Designing a minibinder for an HPt domain-containing protein

The target is an HPt domain-containing protein from Oceanococcus atlanticus.

Target sequence: MAQFGEALPNKLAEIRKLHCAQANPADEALQAYYTAVHRLAGSAGSYGFRPVSEAARVLDRYLSDVIAGEKTYTPAQAEALLQDLAQSIDTRNTSPEG

Starting binder sequence: MTKEEALEKYIELINDRFFELETKFKGDELFDLLEDVYLEALEDFLKLSEKHNLFTEEEAEKIILYITENDMDMIDEKHGTNFLEEFRRRR

This is the structural model for those sequences.
Amino acid sequence: MAQFGEALPNKLAEIRKLHCAQANPADEALQAYYTAVHRLAGSAGSYGFRPVSEAARVLDRYLSDVIAGEKTYTPAQAEALLQDLAQSIDTRNTSPEG
Amino acid sequence: MTKEEALEKYIELINDRFFELETKFKGDELFDLLEDVYLEALEDFLKLSEKHNLFTEEEAEKIILYITENDMDMIDEKHGTNFLEEFRRRR
């Protein structure tokens, strides 16, 4: 439990490297971004970090909708959701109960 | 093997398998495959837990159930399915 919580800032940093700053990201770049976010949403939920999982699920849903062609990707929208995820990680307890 | 190592292994295993299947399958076929992952993971985790004296049988069952339900809840939220409800009904 505590080991996963301590890894969250690093996991966020990896997701930030995958964030697409351009309006028309390549399909492969968008898929990599989505995959990393999806895995964090699942693992955070399984470890009991519910607020982190919920924030990641919002970004997951947005990226999934973009991949499916249901929404247009805007870097500003993705950045806003990524900042919400970052906030959830910054405000987490250091030793959550799972 | 420690409790934390076993937890990490099975959280990653179930999450990765669910994600893989989610991208390839849908509907009842997907649900049946996810249930198979759950049953196999539970059987293997119980053996691992007993071998290393990690968790009681009840604890081990609850752990795998929690991981599985979390992943099914995620799929339901994303795809509008009712897998979590169906999963619970069959138990």
């Amino acid at each position: 439990m505590a080991q996963f919580g301590e890894a969250l800032p690093n996991k966020l940093a990896e997701i930030r490297k995958l964030h697409c700053a351009q309006a028309n990201p390549a399909d492969e770049a968008l898929q990599a971004y989505y995959t990393a976010v999806h895995r964090l949403a699942g693992s955070a939920g399984s470890y009991g970090f519910r607020p982190v999982s919920e924030a990641a699920r919002v970004l997951d849903r947005y990226l999934s909708d973009v991949i499916a062609g249901e929404k247009t990707y805007t870097p500003a929208q993705a950045e806003a959701l990524l900042q919400d995820l970052a906030q959830s990680i910054d405000t987490r307890n250091t030793s959550p109960e799972g | 093997m420690t409790k934390e190592e076993a937890l990490e292994k099975y959280i990653e295993l179930i999450n990765d398998r669910f994600f893989e299947l989610e991208t390839k399958f849908k509907g009842d076929e997907l649900f049946d495959l996810l249930e198979d992952v759950y049953l196999e993971a539970l059987e293997d985790f119980l053996k691992l837990s007993e071998k290393h004296n990690l968790f009681t049988e009840e604890e081990a069952e609850k752990i795998i159930l929690y991981i599985t339900e979390n992943d099914m809840d995620m799929i339901d939220e994303k795809h509008g399915t009712n897998f979590l409800e169906e999963f619970r009904r069959r138990r």

All structures and binding effects here are computed predictions, not measurements.

Trial 1. Where does the binder with I11F and K51E land relative to the parent sequence, meaning the best design so far?

Result: Far below it in predicted binding. In binder helix 1, I11 rests against target S43, S46 and Y47, while the bulkier phenylalanine misses S43. Binder N70 also loses its hydrogen bond to target S46, and binder D73 its salt bridge to target R50. Position 51, in helix 2, makes no lasting contact either way, so suspicion falls on I11F, though it is not tested alone.

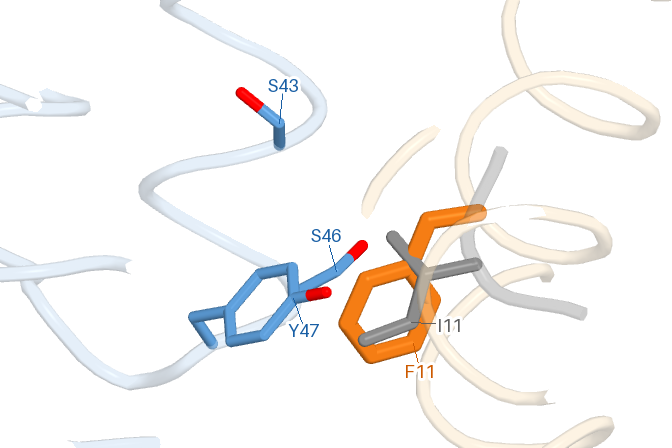
Binder swap I11F beside target S43, S46 and Y47, with the old side chain gray, the new one orange and target residues blue. Throughout, dashed lines are the polar contacts of just the one model drawn; the text goes by what most predictions agree on, which may be fewer bonds.

Trial 2. Does K78H improve binding over the parent sequence?

Result: No, predicted binding is on a par, and the parent stays. In helix 3, K78 hydrogen-bonds to target Y34 and forms a salt bridge with target D60. Histidine lies against both and hydrogen-bonds to D60, suggesting that another polar group can serve here. Elsewhere, binder N15 gains a hydrogen bond to target S46, while binder F19 loses touch with target Y34.

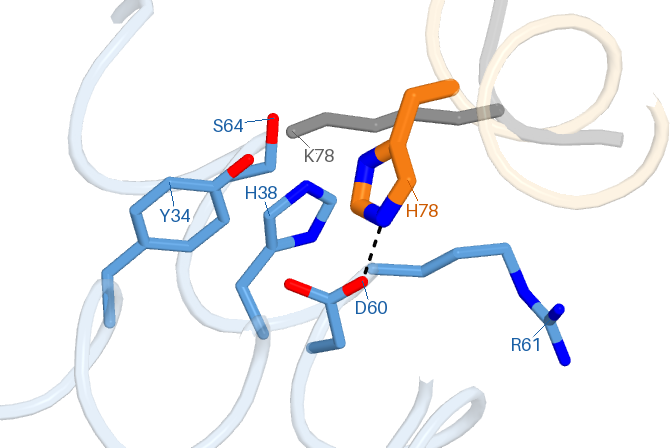
Binder swap K78H with target Y34, H38, D60, R61 and S64.

Trial 3. Should I worry that I11L might wreck binding?

Result: Yes, binding is predicted to be far worse. The complex cannot be modelled reliably, so there are no new contacts to compare. Leucine matches isoleucine in size but branches farther from the backbone, which suggests that shape matters against target S43, S46 and Y47.

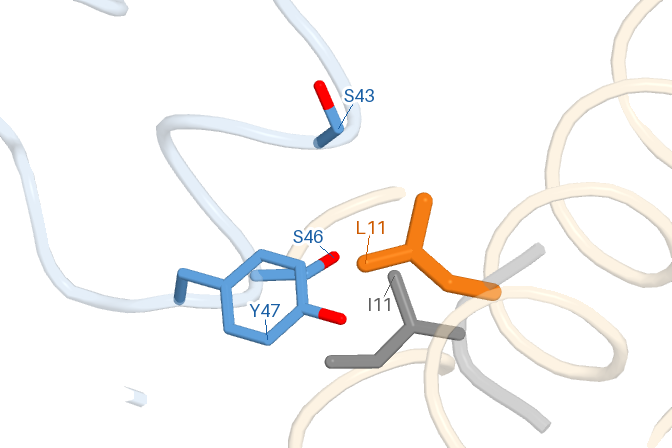
Binder swap I11L with target S43, S46 and Y47.

Trial 4. Where does the variant with E8V and D16Q land relative to the parent sequence?

Result: Below it in predicted binding. Both swaps remove a negative charge from helix 1. Position 8 only grazes target Y47 before and after, but D16 has a salt bridge with target R39, which neutral glutamine merely brushes. That lost pairing is the likelier cause, though the swaps come together.

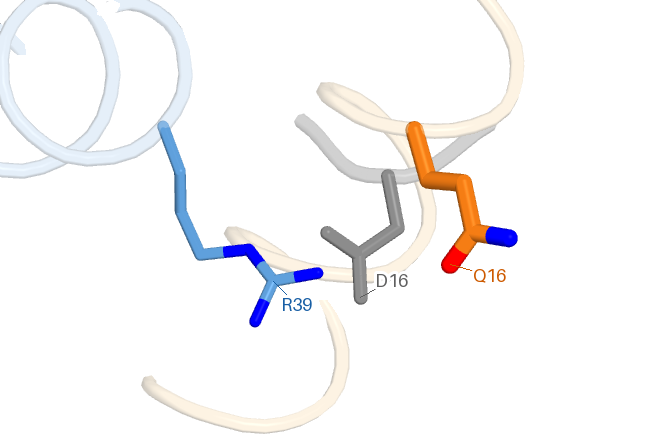
Binder swap D16Q with target R39.

Trial 5. Compared with the parent sequence, do D73E and E77R improve binding?

Result: No, predicted binding declines. In helix 3, D73 forms salt bridges with target R50 and R57, and E77 with R57. The longer E73 keeps only R50. R77 finds a new partner in target E54 but brings positive charge close to both target arginines. Repulsion and the lost bridges to R57 plausibly outweigh that gain.

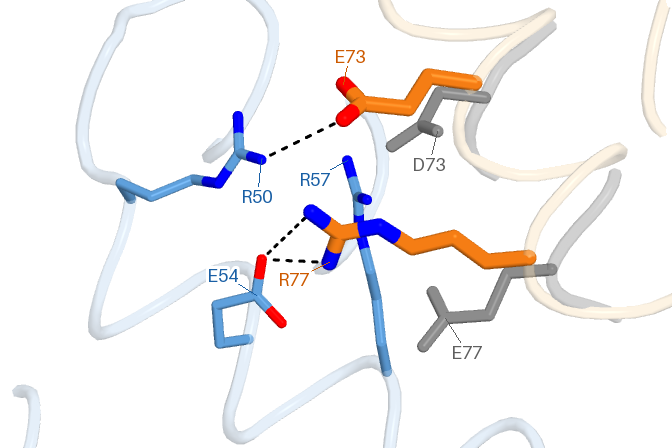
Binder swaps E77R and D73E with target R50, E54 and R57.

Trial 6. Is there reason to fear that N15P and N70D will harm binding?

Result: Yes, predicted binding is far worse, and no dependable binding arrangement emerges. In the parent, N15 in helix 1 sits against target G42. N70 in helix 3 lies against target G45 and hydrogen-bonds to target S46, R57 and the G42 backbone. Proline tends to disrupt helices, and aspartate lacks asparagine's hydrogen-bond donor, so either swap could be responsible.

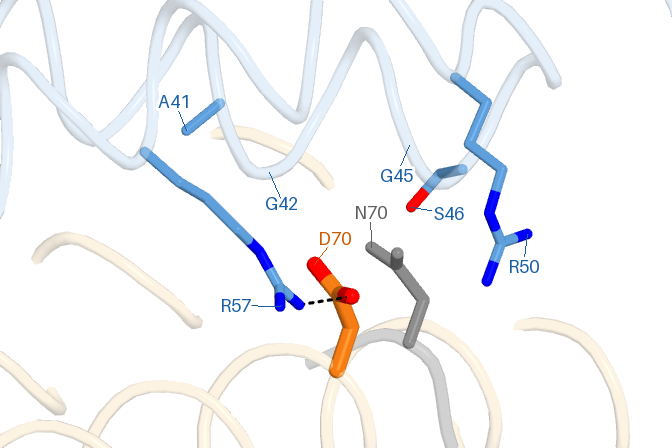
Binder swap N70D with target A41, G42, G45, S46, R50 and R57.

Trial 7. How does I11Y place against the parent sequence?

Result: Far below it in predicted binding. Like phenylalanine, tyrosine reaches target S46 and Y47 but not S43, and binder N70 again loses its hydrogen bond to S46. Taken with the leucine result, this suggests the site favors isoleucine's particular shape over hydrophobic bulk in general.

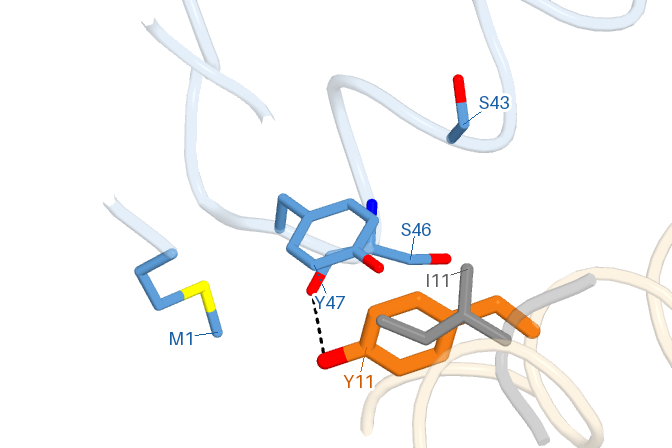
Binder swap I11Y with target M1, S43, S46 and Y47.

Trial 8. Does D32N bind better than the parent sequence?

Result: Yes, predicted binding improves, and this variant becomes the parent. The swap removes a negative charge from helix 2. Neither side chain makes lasting contact with the target, so the contacts do not explain the gain.

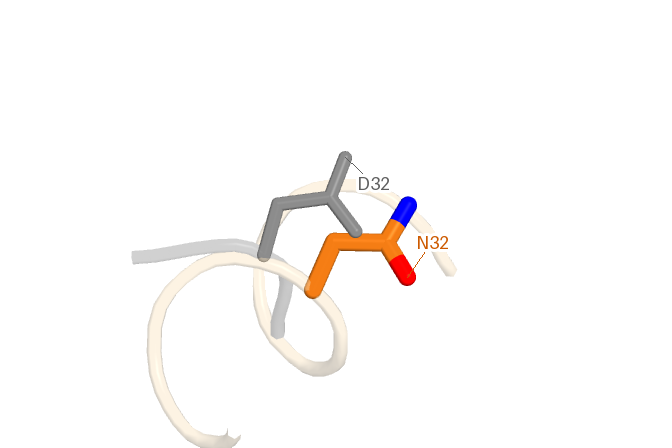
Binder swap D32N, with no target residue near enough to draw.

Trial 9. Should I worry about what E8V and F19L do to binding?

Result: Yes, binding is predicted to worsen. Position 8 still just skims target Y47. Farther along helix 1, leucine touches target Y34 and H38, as F19 does, but it may cover those rings less well than a flat aromatic side chain. E8V also appears in trial 4, however, and could contribute to both declines.

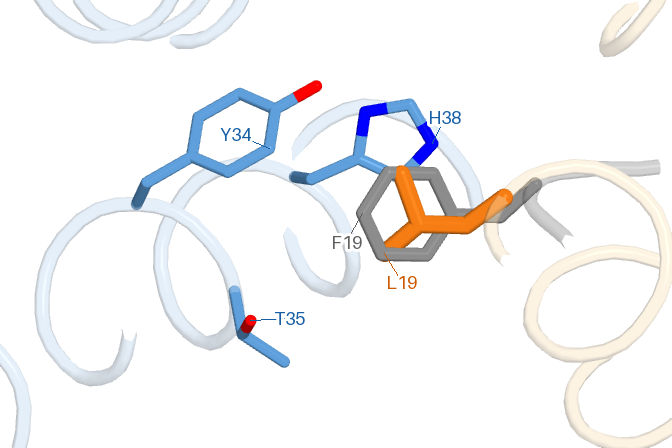
Binder swap F19L with target Y34, T35 and H38.

Trial 10. Where does the variant with N15G and T23Q land relative to the parent sequence?

Result: Above it in predicted binding, and both helix 1 swaps are carried forward. Glycine gives up the contact between binder N15 and target G42. Glutamine, longer than threonine, just reaches target Q31, where T23 has no regular partner. Binder K78 also gains a hydrogen bond to target H38. These changes may help, but neither swap can be credited alone.

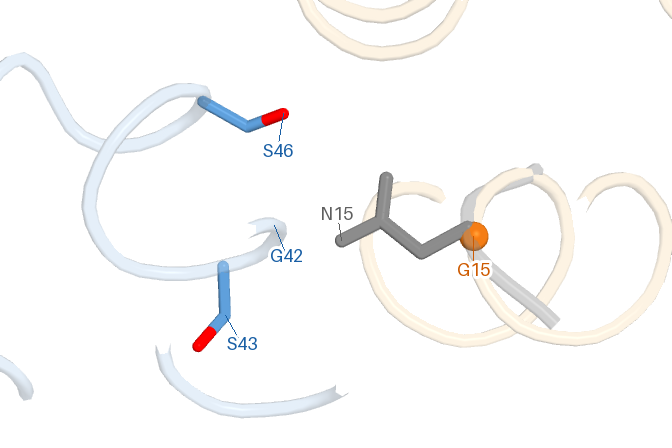
Binder swap N15G with target G42, S43 and S46.

Trial 11. Compared with the parent sequence, do G15N and Y66K improve binding?

Result: Yes, predicted binding improves, and this becomes the parent. The restored N15 lightly brushes target H38, R39 and G42. In helix 3, Y66 lies against target S46 and hydrogen-bonds to the target G45 backbone, and lysine keeps neither contact. Meanwhile, binder L7 settles against target Y47. That hydrophobic contact may compensate, though the effects of the two swaps cannot be separated.

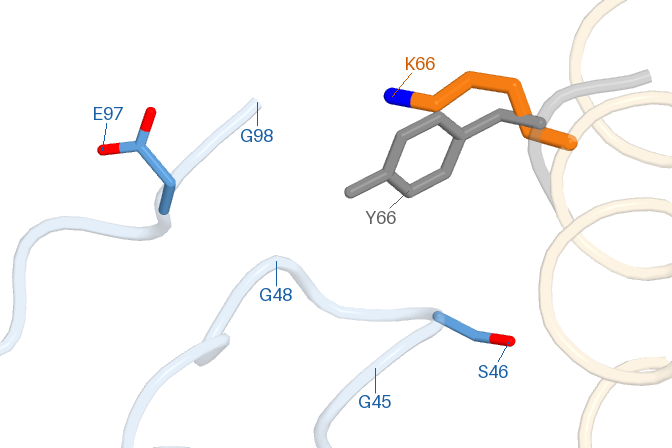
Binder swap Y66K with target G45, S46, G48, E97 and G98.

Trial 12. Might D73A and K78I wreck binding?

Result: Yes, binding is predicted to be far worse. Alanine loses the salt bridge from binder D73 to target R57. Isoleucine still touches target D60 but gives up lysine's salt bridge there, its hydrogen bond to target Y34 and its contact with target R61. Binder L7 also leaves target Y47. Nonpolar side chains seem a poor match for this charged patch, although each swap's share is unknown.

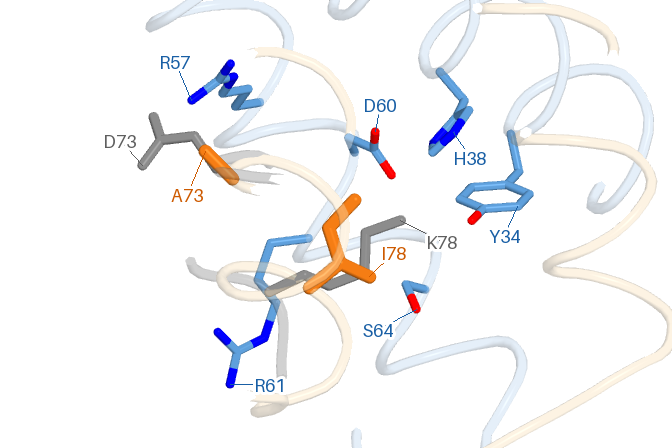
Binder swaps K78I and D73A with target Y34, H38, R57, D60, R61 and S64.

Trial 13. Where does E8R land relative to the parent sequence?

Result: On a par in predicted binding, so the parent stays. Glutamate and arginine both make only glancing contact with target Y47, which probably explains why reversing the charge matters so little.

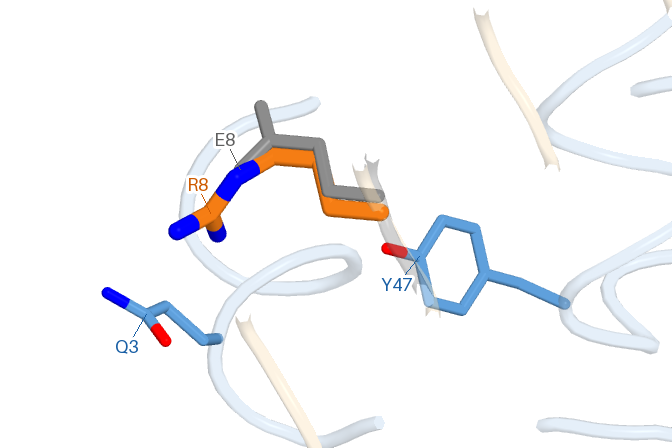
Binder swap E8R with target Q3 and Y47.

Trial 14. Does E77D improve on the parent sequence?

Result: No, predicted binding is about the same, and the swap is not kept. Binder E77 now lies along target R57 and forms salt bridges with it and target R61. The shorter aspartate keeps just the R57 bridge, so reaching both arginines appears unnecessary.

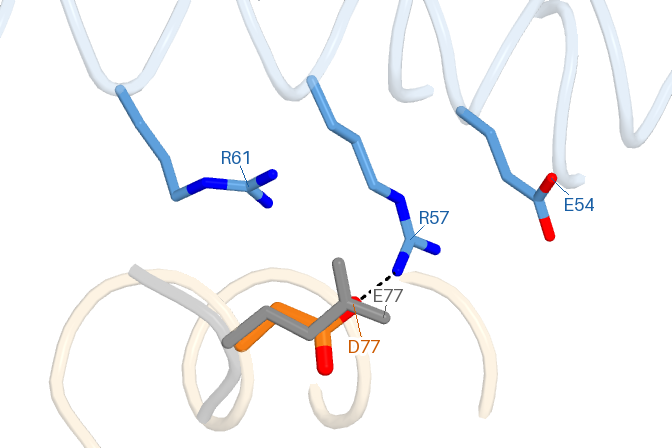
Binder swap E77D with target E54, R57 and R61.

Trial 15. Should I be concerned about combining L13E and E77D?

Result: No, the pair is predicted to leave binding about where it is, and the parent stays. Position 13, in helix 1, has no regular target partner as either residue. This time binder D77 only grazes target R57 and R61, hinting that a nearby negative charge may matter more than an exact salt bridge.

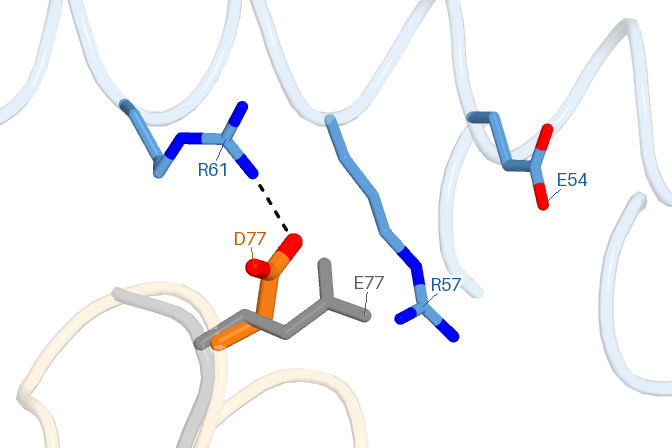
Binder swap E77D with target E54, R57 and R61.

Trial 16. How does the variant with F19I and Q23T place against the parent sequence?

Result: Far below it in predicted binding. Binder F19 covers target Y34, T35 and H38, whereas isoleucine reaches only H38. Threonine loses glutamine's light contacts with target Q31 and Y34, and binder E77 loses its bridge to target R61. As with F19L, losing the ring is a plausible cause, but a second swap again leaves doubt.

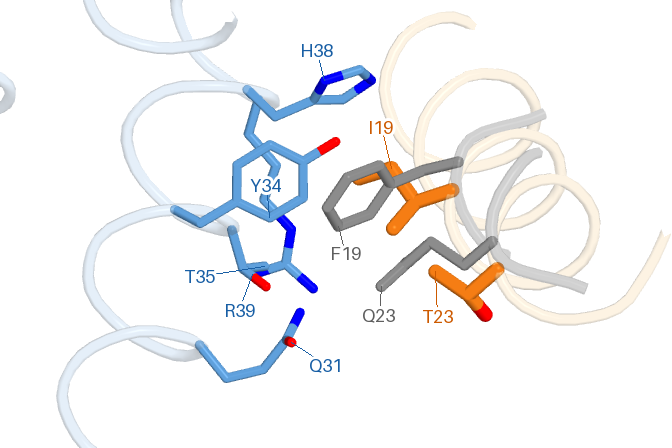
Binder swaps F19I and Q23T with target Q31, Y34, T35, H38 and R39.

Trial 17. Does D73Y bind better than the parent sequence?

Result: No, predicted binding declines. Tyrosine leans on target R57 but cannot replace aspartate's salt bridge. Binder N70 also loses its hydrogen bond to R57, and binder M74 its contact with target H38. Every replacement tried at position 73 loses the R57 bridge, suggesting that both aspartate's charge and its short reach suit this spot.

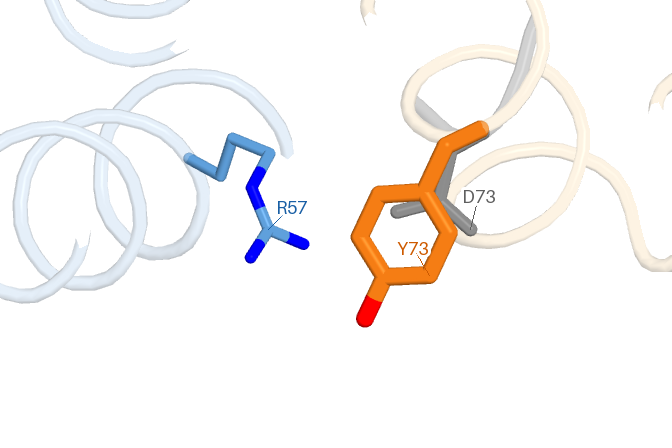
Binder swap D73Y with target R57.

The best design overall comes from trial 11. It differs from the start by T23Q, D32N and Y66K, and is predicted to bind far better, with a confidently modelled interface.

Final binder sequence: MTKEEALEKYIELINDRFFELEQKFKGDELFNLLEDVYLEALEDFLKLSEKHNLFTEEEAEKIILKITENDMDMIDEKHGTNFLEEFRRRR

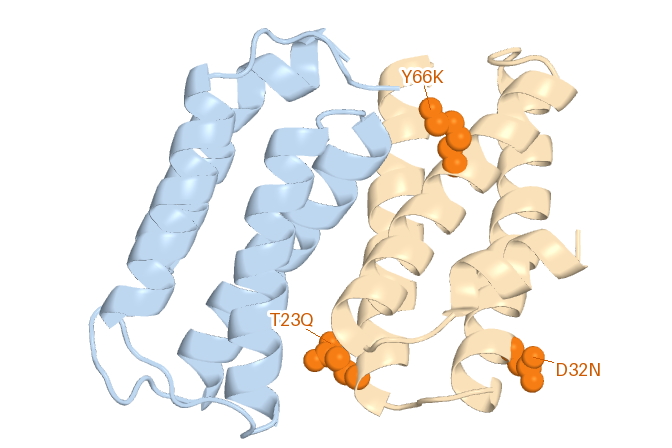
The whole final complex, with the target pale blue, the binder pale orange and side chains that differ from the start as orange spheres.

What does this target want from a binder?

In binder helix 1, the predictions favor isoleucine at 11 against target S43, S46 and Y47, with L7 also meeting Y47. Less firmly, since those swaps come in pairs, they favor an acid at 16 facing target R39 and an aromatic ring at 19 over target Y34, T35 and H38.

In binder helix 3, the modelled interface rests on N70 hydrogen-bonding to target G42, S46 and R57, and on M74, never varied here, against target H38, A41, G42 and R57. The predictions favor aspartate at 73 and either acid at 77 near target R57, plus lysine or histidine at 78 for target Y34 and D60.

They argue most clearly against leucine or aromatics at binder position 11 and tyrosine at 73. On the evidence of paired swaps, they also discourage proline at 15, aspartate at 70, positive charge at 77 and stripping the polar groups from 73 and 78.